Side-chain swaps in a minibinder against a Priestia koreensis protein

The target is the FeS cluster biogenesis domain-containing protein from Priestia koreensis.

Target sequence: MMKVTERAANYVQALHQELGEEGFLRIRIKSECCNQYQYSFSLALSPQDGDVTEEISGITVLVNQADWRYMKDIKVDVVDGEFIVHNPHPLLSL

Starting binder sequence: SSMSSKERLLEIIDFAMSVYEEEGLEEAYSQLKIAREEVLSKDDIKAAIRRIAKRAFADKGPLKPPNGKPKSAIDILKELASILREVREAENQ

Co-folded model of the target and the binder:
């Protein structure tokens, strides 16, 4: 089950409120590096076809269905304005 | 001593225009160009920020300049929100 810390949810909600837009946190797998996934984050205005939509800690998270299998158990945090992801199922590319 | 809100906004716009021109993202580039005119010709910083937050940076991956570090679009949106707050506070002084 995906988790979003209260710090991360508050950060995202504050950003949406400042910009005057209701929106979504989109998370993508950017690449594989050093036996780990690399993640990217964006603010989306709407879901796209093929999105998995998750309501977590008062925010809505979007993940492409093709990536969901690898991301369904991640924990998302924000520390010092930076997103931090913990994935209990790290990719080990040997 | 520090850069004005207008100067910081123009720096963001010019950075993103150069990246999106190189990547061929014509619609986002066009919205940045319009926002640049809103800042320079109309001094309408709030309208420019709202335009580009929605039409240039929402739902975008990182901006990758050819000779520099990538910058995430969400970090840019954070910076835009900070500028918008400063402008609103200055109007209430």
């Amino acid at each position: 089950m995906m988790k979003v810390t209260e710090r991360a949810a508050n950060y995202v909600q504050a950003l949406h409120q400042e910009l005057g837009e209701e929106g979504f946190l989109r998370i993508r797998i950017k690449s594989e590096c050093c036996n780990q996934y690399q993640y990217s984050f964006s603010l989306a205005l709407s879901p796209q076809d093929g999105d998995v939509t998750e309501e977590i800690s008062g925010i809505t998270v979007l993940v492409n269905q093709a990536d969901w299998r690898y991301m369904k158990d991640i924990k998302v945090d924000v520390v010092d304005g930076e997103f931090i992801v913990h994935n209990p199922h790290p990719l080990l590319s040997l | 001593s520090s850069m004005s809100s207008k100067e910081r906004l123009l720096e963001i716009i010019d950075f993103a225009m150069s990246v999106y021109e190189e990547e061929g993202l014509e619609e986002a580039y066009s919205q940045l160009k319009i926002a640049r005119e809103e800042v320079l010709s109309k001094d309408d910083i709030k309208a420019a920020i709202r335009r580009i937050a929605k039409r240039a940076f929402a739902d975008k991956g990182p901006l990758k300049p050819p000779n520099g570090k990538p910058k995430s679009a969400i970090d840019i949106l954070k910076e835009l929100a900070s500028i918008l707050r400063e402008v609103r506070e200055a109007e209430n002084q």

Every structure and binding outcome described here is computed, not measured.

What does I to R at position 49 of the binder do? Prediction: The swap greatly impairs binding. I49, in helix 3, only grazes target L19, and with arginine the complex cannot be modelled reliably. A long, charged side chain may be hard to accommodate beside that leucine.

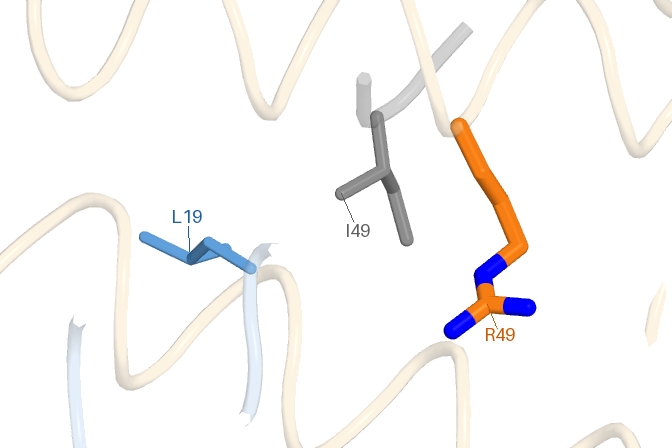
I to R at position 49, overlaid on the earlier design's pose near target L19, with the old side chain gray, the new one orange and target residues blue. The close-ups each come from a single predicted structure, whose polar contacts are dashed; some don't hold up in repeat predictions, and the text doesn't count them.

What about K to E at position 60, in a binder loop? Prediction: Binding is impaired relative to the running best, still the starting design. K60 just brushes target S42. The charge reversal leaves the binder's placement uncertain, and so faint a contact does not explain why.

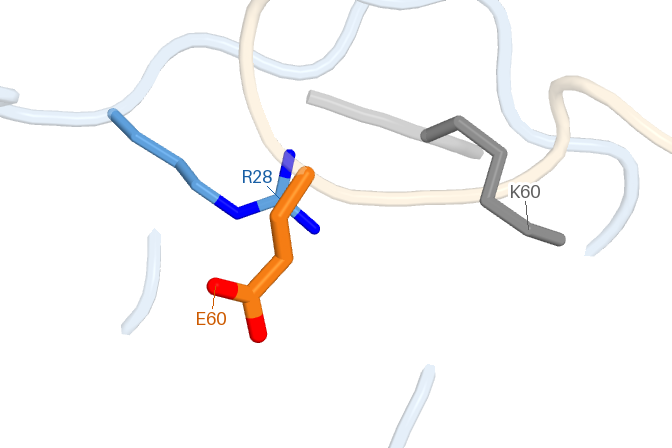
K to E at position 60, overlaid on the earlier design's pose, with target R28.

How does R to Q at position 88 fare? Prediction: It impairs binding. R88, in binder helix 4, donates a hydrogen bond to the backbone of target E18. Glutamine is shorter and uncharged, so it may not reach as well, though no dependable pose emerges to show this.

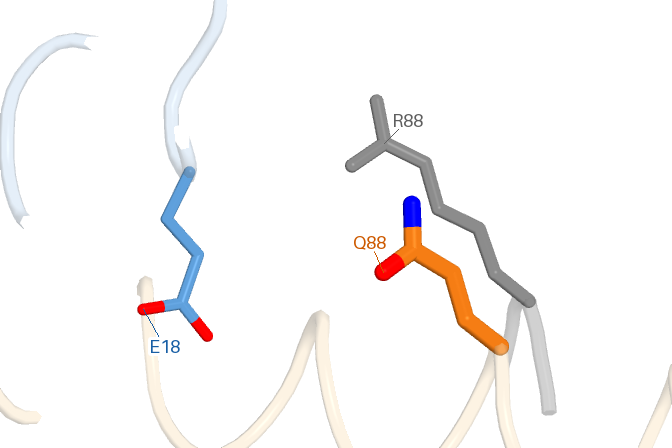
R to Q at position 88, with target E18.

What follows from K to M at position 60? Prediction: Binding is greatly impaired. Methionine is about as long as the lysine that skims target S42, but it is nonpolar, and the binding geometry becomes uncertain. Length alone seems insufficient here.

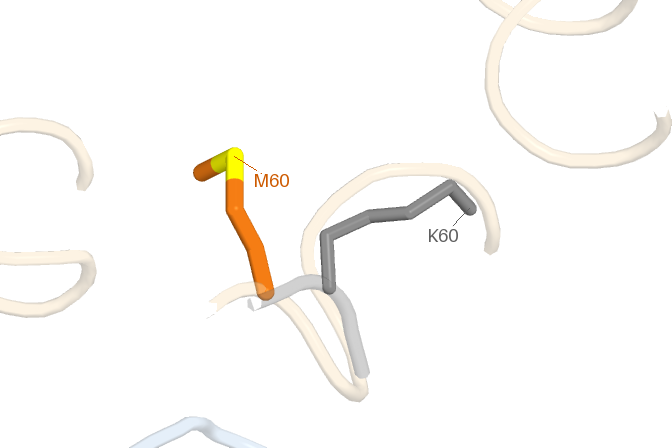
K to M at position 60, with no target residue near enough to draw.

What happens with A to S at position 58? Prediction: The swap improves binding and becomes the running best. In this binder loop, alanine rests against target L45, whereas serine lightly touches E21, L43 and L45. Binder D59 gains packing against target R26, while binder I74 loses its packing against target L15. The added hydroxyl may help seat the loop, since models of later designs show it hydrogen bonding to the backbone of target L43.

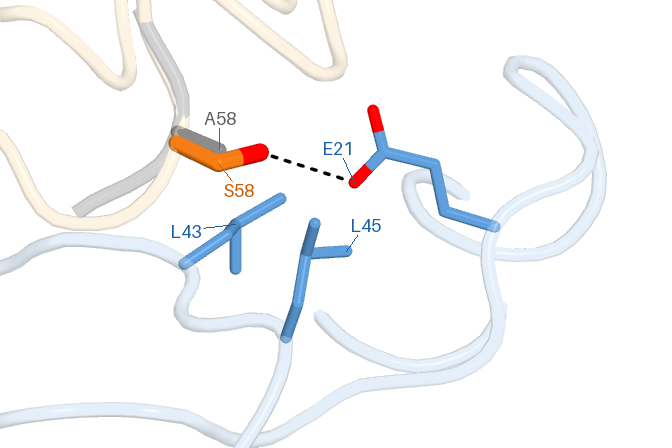
A to S at position 58, with target E21, L43 and L45.

What is the effect of K to A at position 78? Prediction: Binding improves, and the swap is carried forward. In the running best, this helix 4 lysine only grazes target Y11, L15 and G81, and alanine still grazes Y11 and L15. A close approach between binder D75 and target E82, both negative, disappears. The smaller side chain may let the helix settle with less repulsion.

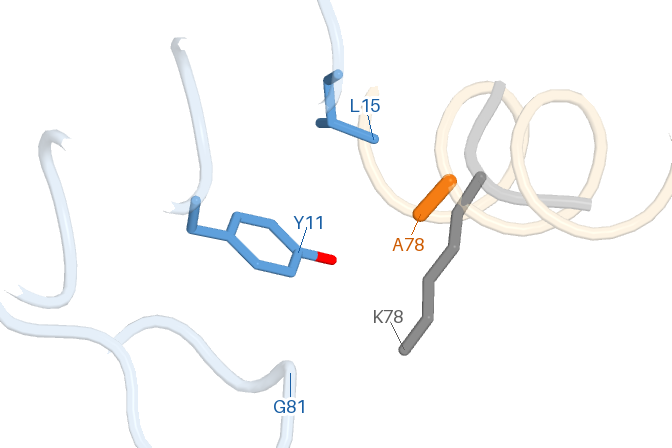
K to A at position 78, with target Y11, L15 and G81.

What comes of P to E at position 62? Prediction: This improves binding, so E62 joins S58 and A78 in the running best. The loop proline lies against target K30, and glutamate forms a salt bridge with it. Pairing that positive charge with a negative one probably accounts for the gain.

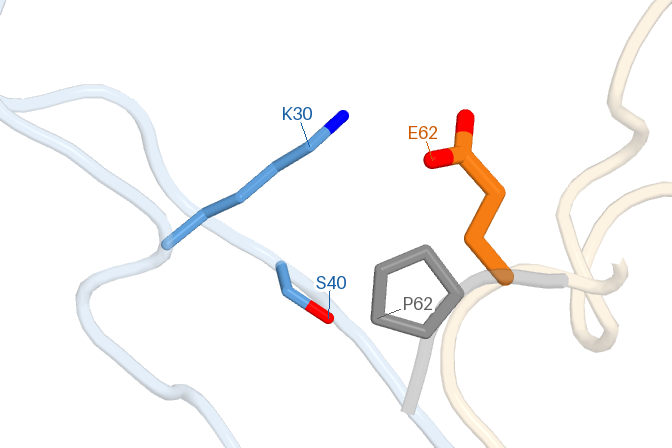
P to E at position 62, with target K30 and S40.

How does K to E at position 60 behave in this updated binder? Prediction: It greatly impairs binding. Lysine brushes target F41 and S42, and glutamate only S42. Binder F57 moves against target E21, G23 and L43, but binder K54 and S58 lose their packing on target L45, and S58 loses its hydrogen bond to the L43 backbone. The cost may come from this rearrangement around the loop.

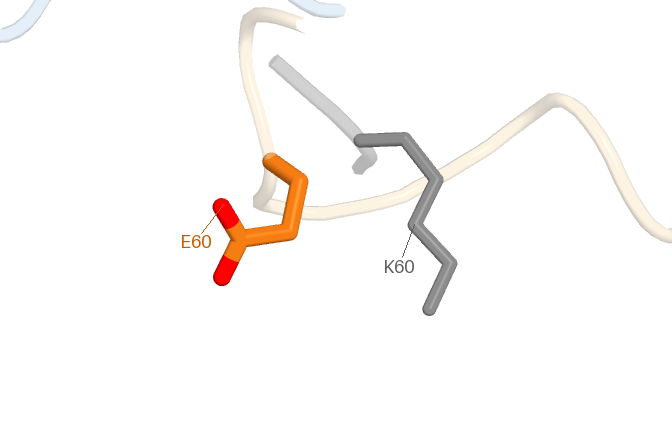
K to E at position 60 in the updated binder, with no target residue near enough to draw.

What does A to G at position 56 do? Prediction: Binding is greatly impaired. A56 makes no lasting contact with the target, yet the glycine variant has no reliable pose. Glycine adds backbone flexibility and may loosen helix 3 just before the binding loop.

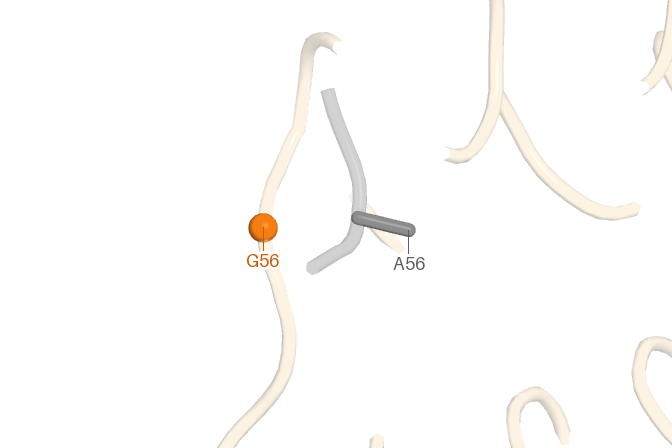
A to G at position 56, overlaid on the earlier design's pose, with no target residue near enough to draw.

What about A to I at position 78? Prediction: The swap impairs binding, so alanine stays. Isoleucine packs against target Y11 and L15, which alanine hardly reaches, but the extra contact brings no benefit. Alanine outperforms both lysine and isoleucine, suggesting that this spot suits a small side chain.

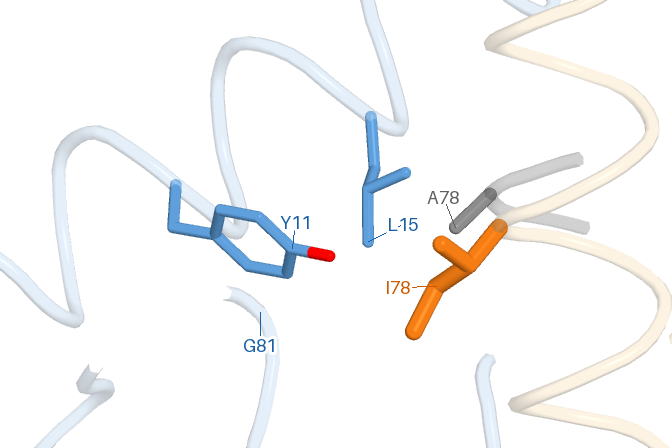
A to I at position 78, with target Y11, L15 and G81.

How does K to R at position 54 fare? Prediction: Binding is essentially unchanged, and the swap is not kept. Both side chains reach from helix 3 to lie against target L45. Arginine adds a salt bridge with target E21, but binder A53 loses its packing against target L19, and the changes may cancel.

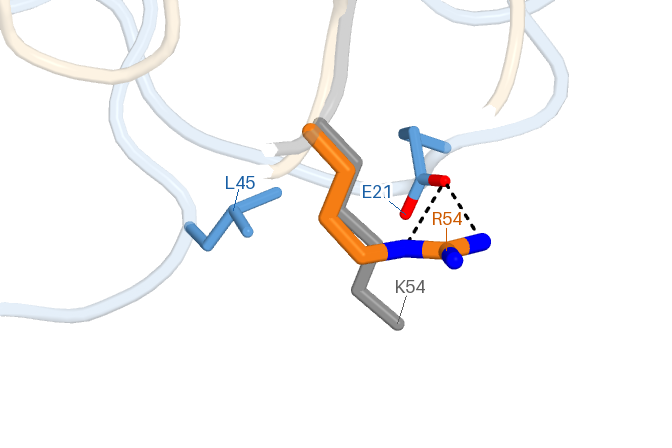
K to R at position 54, with target E21 and L45.

What happens with A to G at position 16? Prediction: Binding stays about the same, and alanine is retained. Neither residue, in binder helix 1, makes steady contact with the target. Binder S58 loses its hydrogen bond to target L43, and binder D59 its packing against target R26 and hydrogen bond to S42. The contacts do not explain why this costs so little.

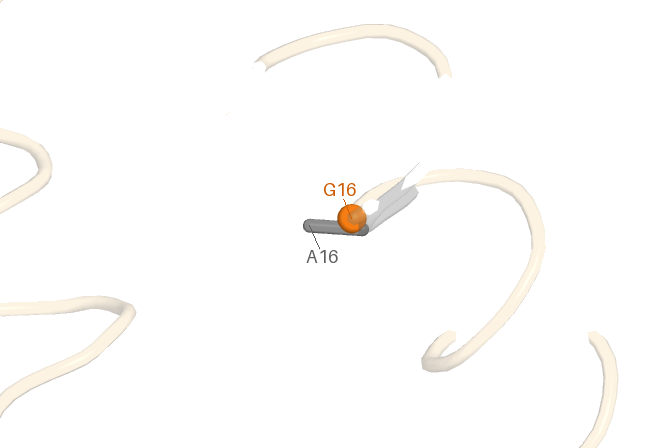
A to G at position 16, with no target residue near enough to draw.

What follows from L to I at position 77? Prediction: The swap greatly impairs binding. From helix 4, leucine packs against target L19 and L43, while isoleucine keeps only L43. The two are equal in size, but isoleucine branches nearer the backbone, which probably keeps it from spanning this hydrophobic patch.

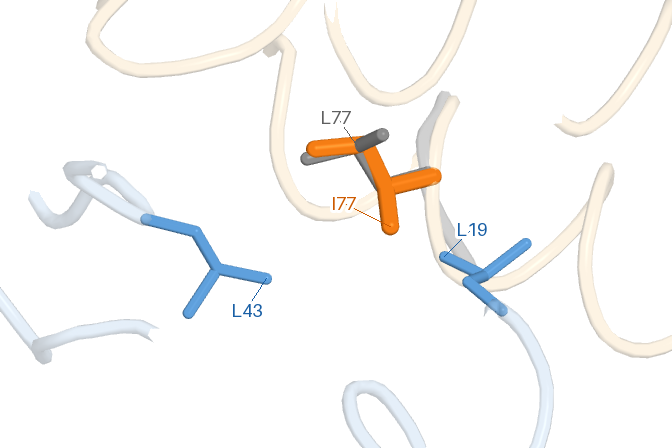
L to I at position 77, with target L19 and L43.

What is the effect of V to A at position 19 of the binder? Prediction: There is little change in binding, and valine stays. This helix 1 position has no steady target contact with either side chain. The hydrogen bond from binder S58 to target L43 drops out, again without evident cost.

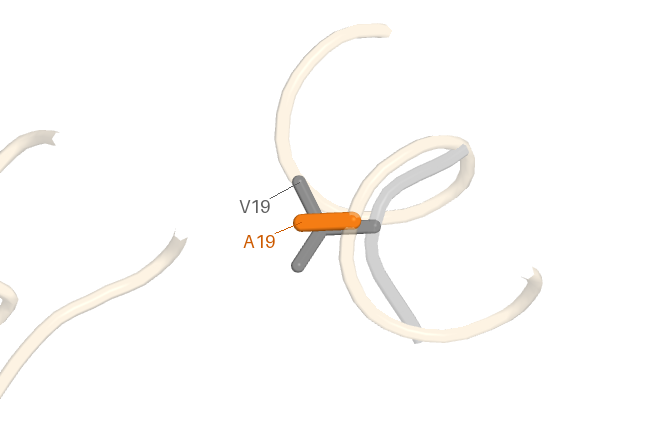
V to A at binder position 19, with no target residue near enough to draw.

What comes of K to H at position 60? Prediction: Binding holds roughly level, so lysine remains. Histidine skims target F41 and S42 just as lysine does. Binder S58 trades its hydrogen bond to target L43 for one to E21. Binder D59 gives up packing against target R26, but packs against L45 and hydrogen bonds to its backbone, while binder K54 loses its packing there. Unlike glutamate or methionine, lysine and histidine can donate side-chain hydrogen bonds and carry positive charge, which may be why both are tolerated.

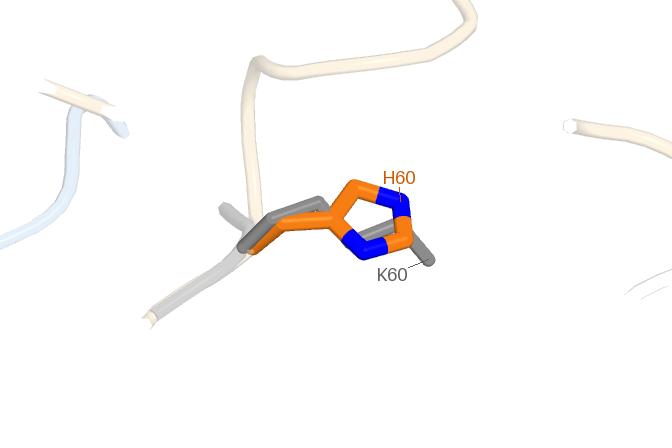
K to H at position 60, with no target residue near enough to draw.

How does E to D at position 62 fare? Prediction: The swap has no clear effect on binding and is set aside. The shorter aspartate keeps the salt bridge with target K30, and binder I74 gains packing against target S42. Charge seems to matter more than length here.

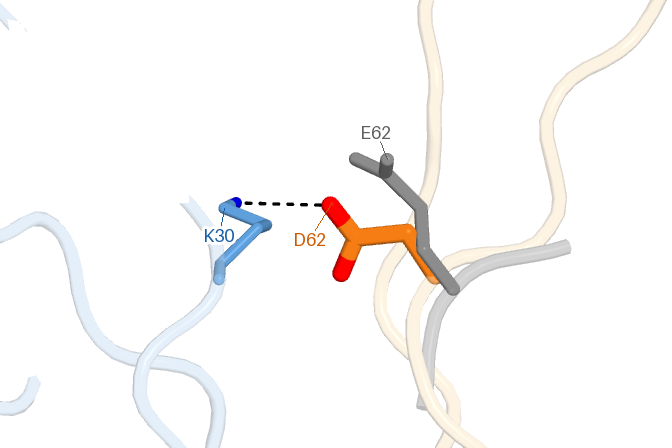
E to D at position 62, with target K30.

What does A to V at position 81 do? Prediction: Binding is much the same, and alanine is kept. Both residues pack from helix 4 against target E18 and L19, and valine also reaches L15. Binder R88, however, loses its hydrogen bond to the E18 backbone, perhaps offsetting the added packing.

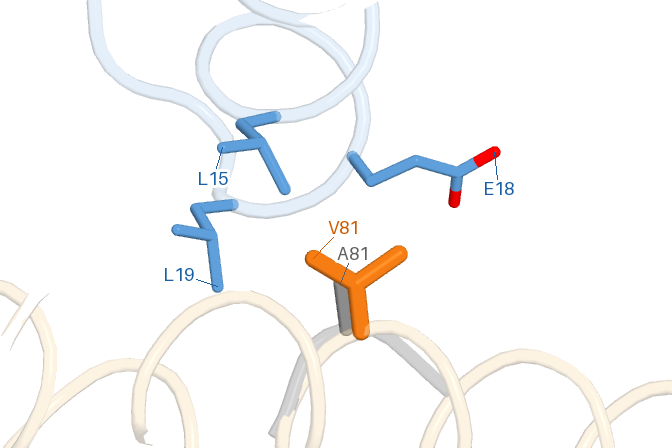
A to V at position 81, with target L15, E18 and L19.

What about I to V at position 74? Prediction: It neither improves nor impairs binding appreciably, so isoleucine stays. In helix 4, isoleucine packs against target L15, L43 and F83, while the smaller valine lies against F41 and S42. This area seems to accept more than one packing arrangement.

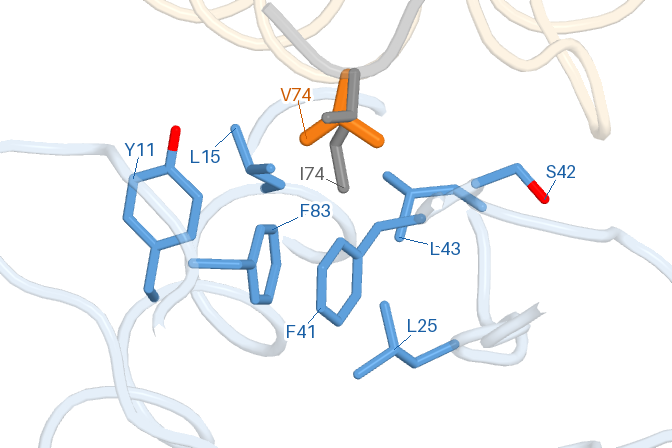
I to V at position 74, with target Y11, L15, L25, F41, S42, L43 and F83.

The best design overall carries A to S at position 58, K to A at position 78 and P to E at position 62. Together, these swaps are predicted to improve binding greatly over the start, with a confidently modelled interface.

Final binder sequence: SSMSSKERLLEIIDFAMSVYEEEGLEEAYSQLKIAREEVLSKDDIKAAIRRIAKRAFSDKGELKPPNGKPKSAIDILAELASILREVREAENQ

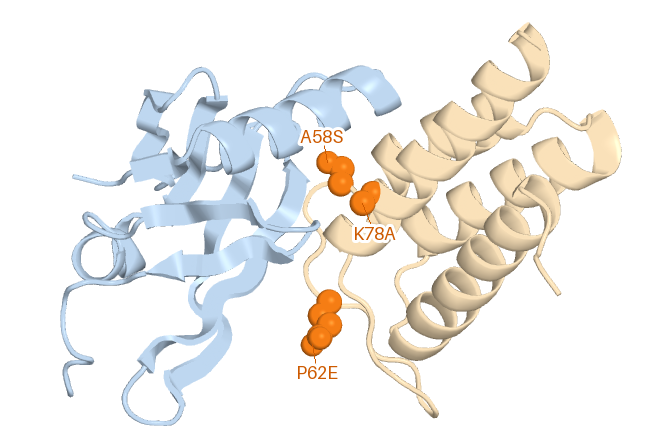
The final complex, with the target pale blue, the binder pale orange and the side chains that differ from the start shown as orange spheres.

For the target's hydrophobic patch of L15, L19, L43 and F83, the predictions favor leucine at binder position 77, isoleucine or valine at 74, and alanine or valine at 81. Beside target Y11, they favor alanine at 78. Binder A53 covers target L19, and lysine or arginine at 54 lies against target L45.

For the polar contacts, they favor serine at binder position 58 and an acid at 62 facing target K30. Binder D59 forms salt bridges with target R26 and R28 and hydrogen bonds with S42, Q48 and the L43 backbone, while binder R85 and R88 pair with target E18. Of these binder residues, D59 and R85 are never swapped, so their importance is inferred from contacts alone.

The predictions favor keeping lysine or histidine at binder position 60, and avoiding glutamate or methionine there, arginine at 49, glycine at 56, isoleucine at 77 or 78, and glutamine at 88.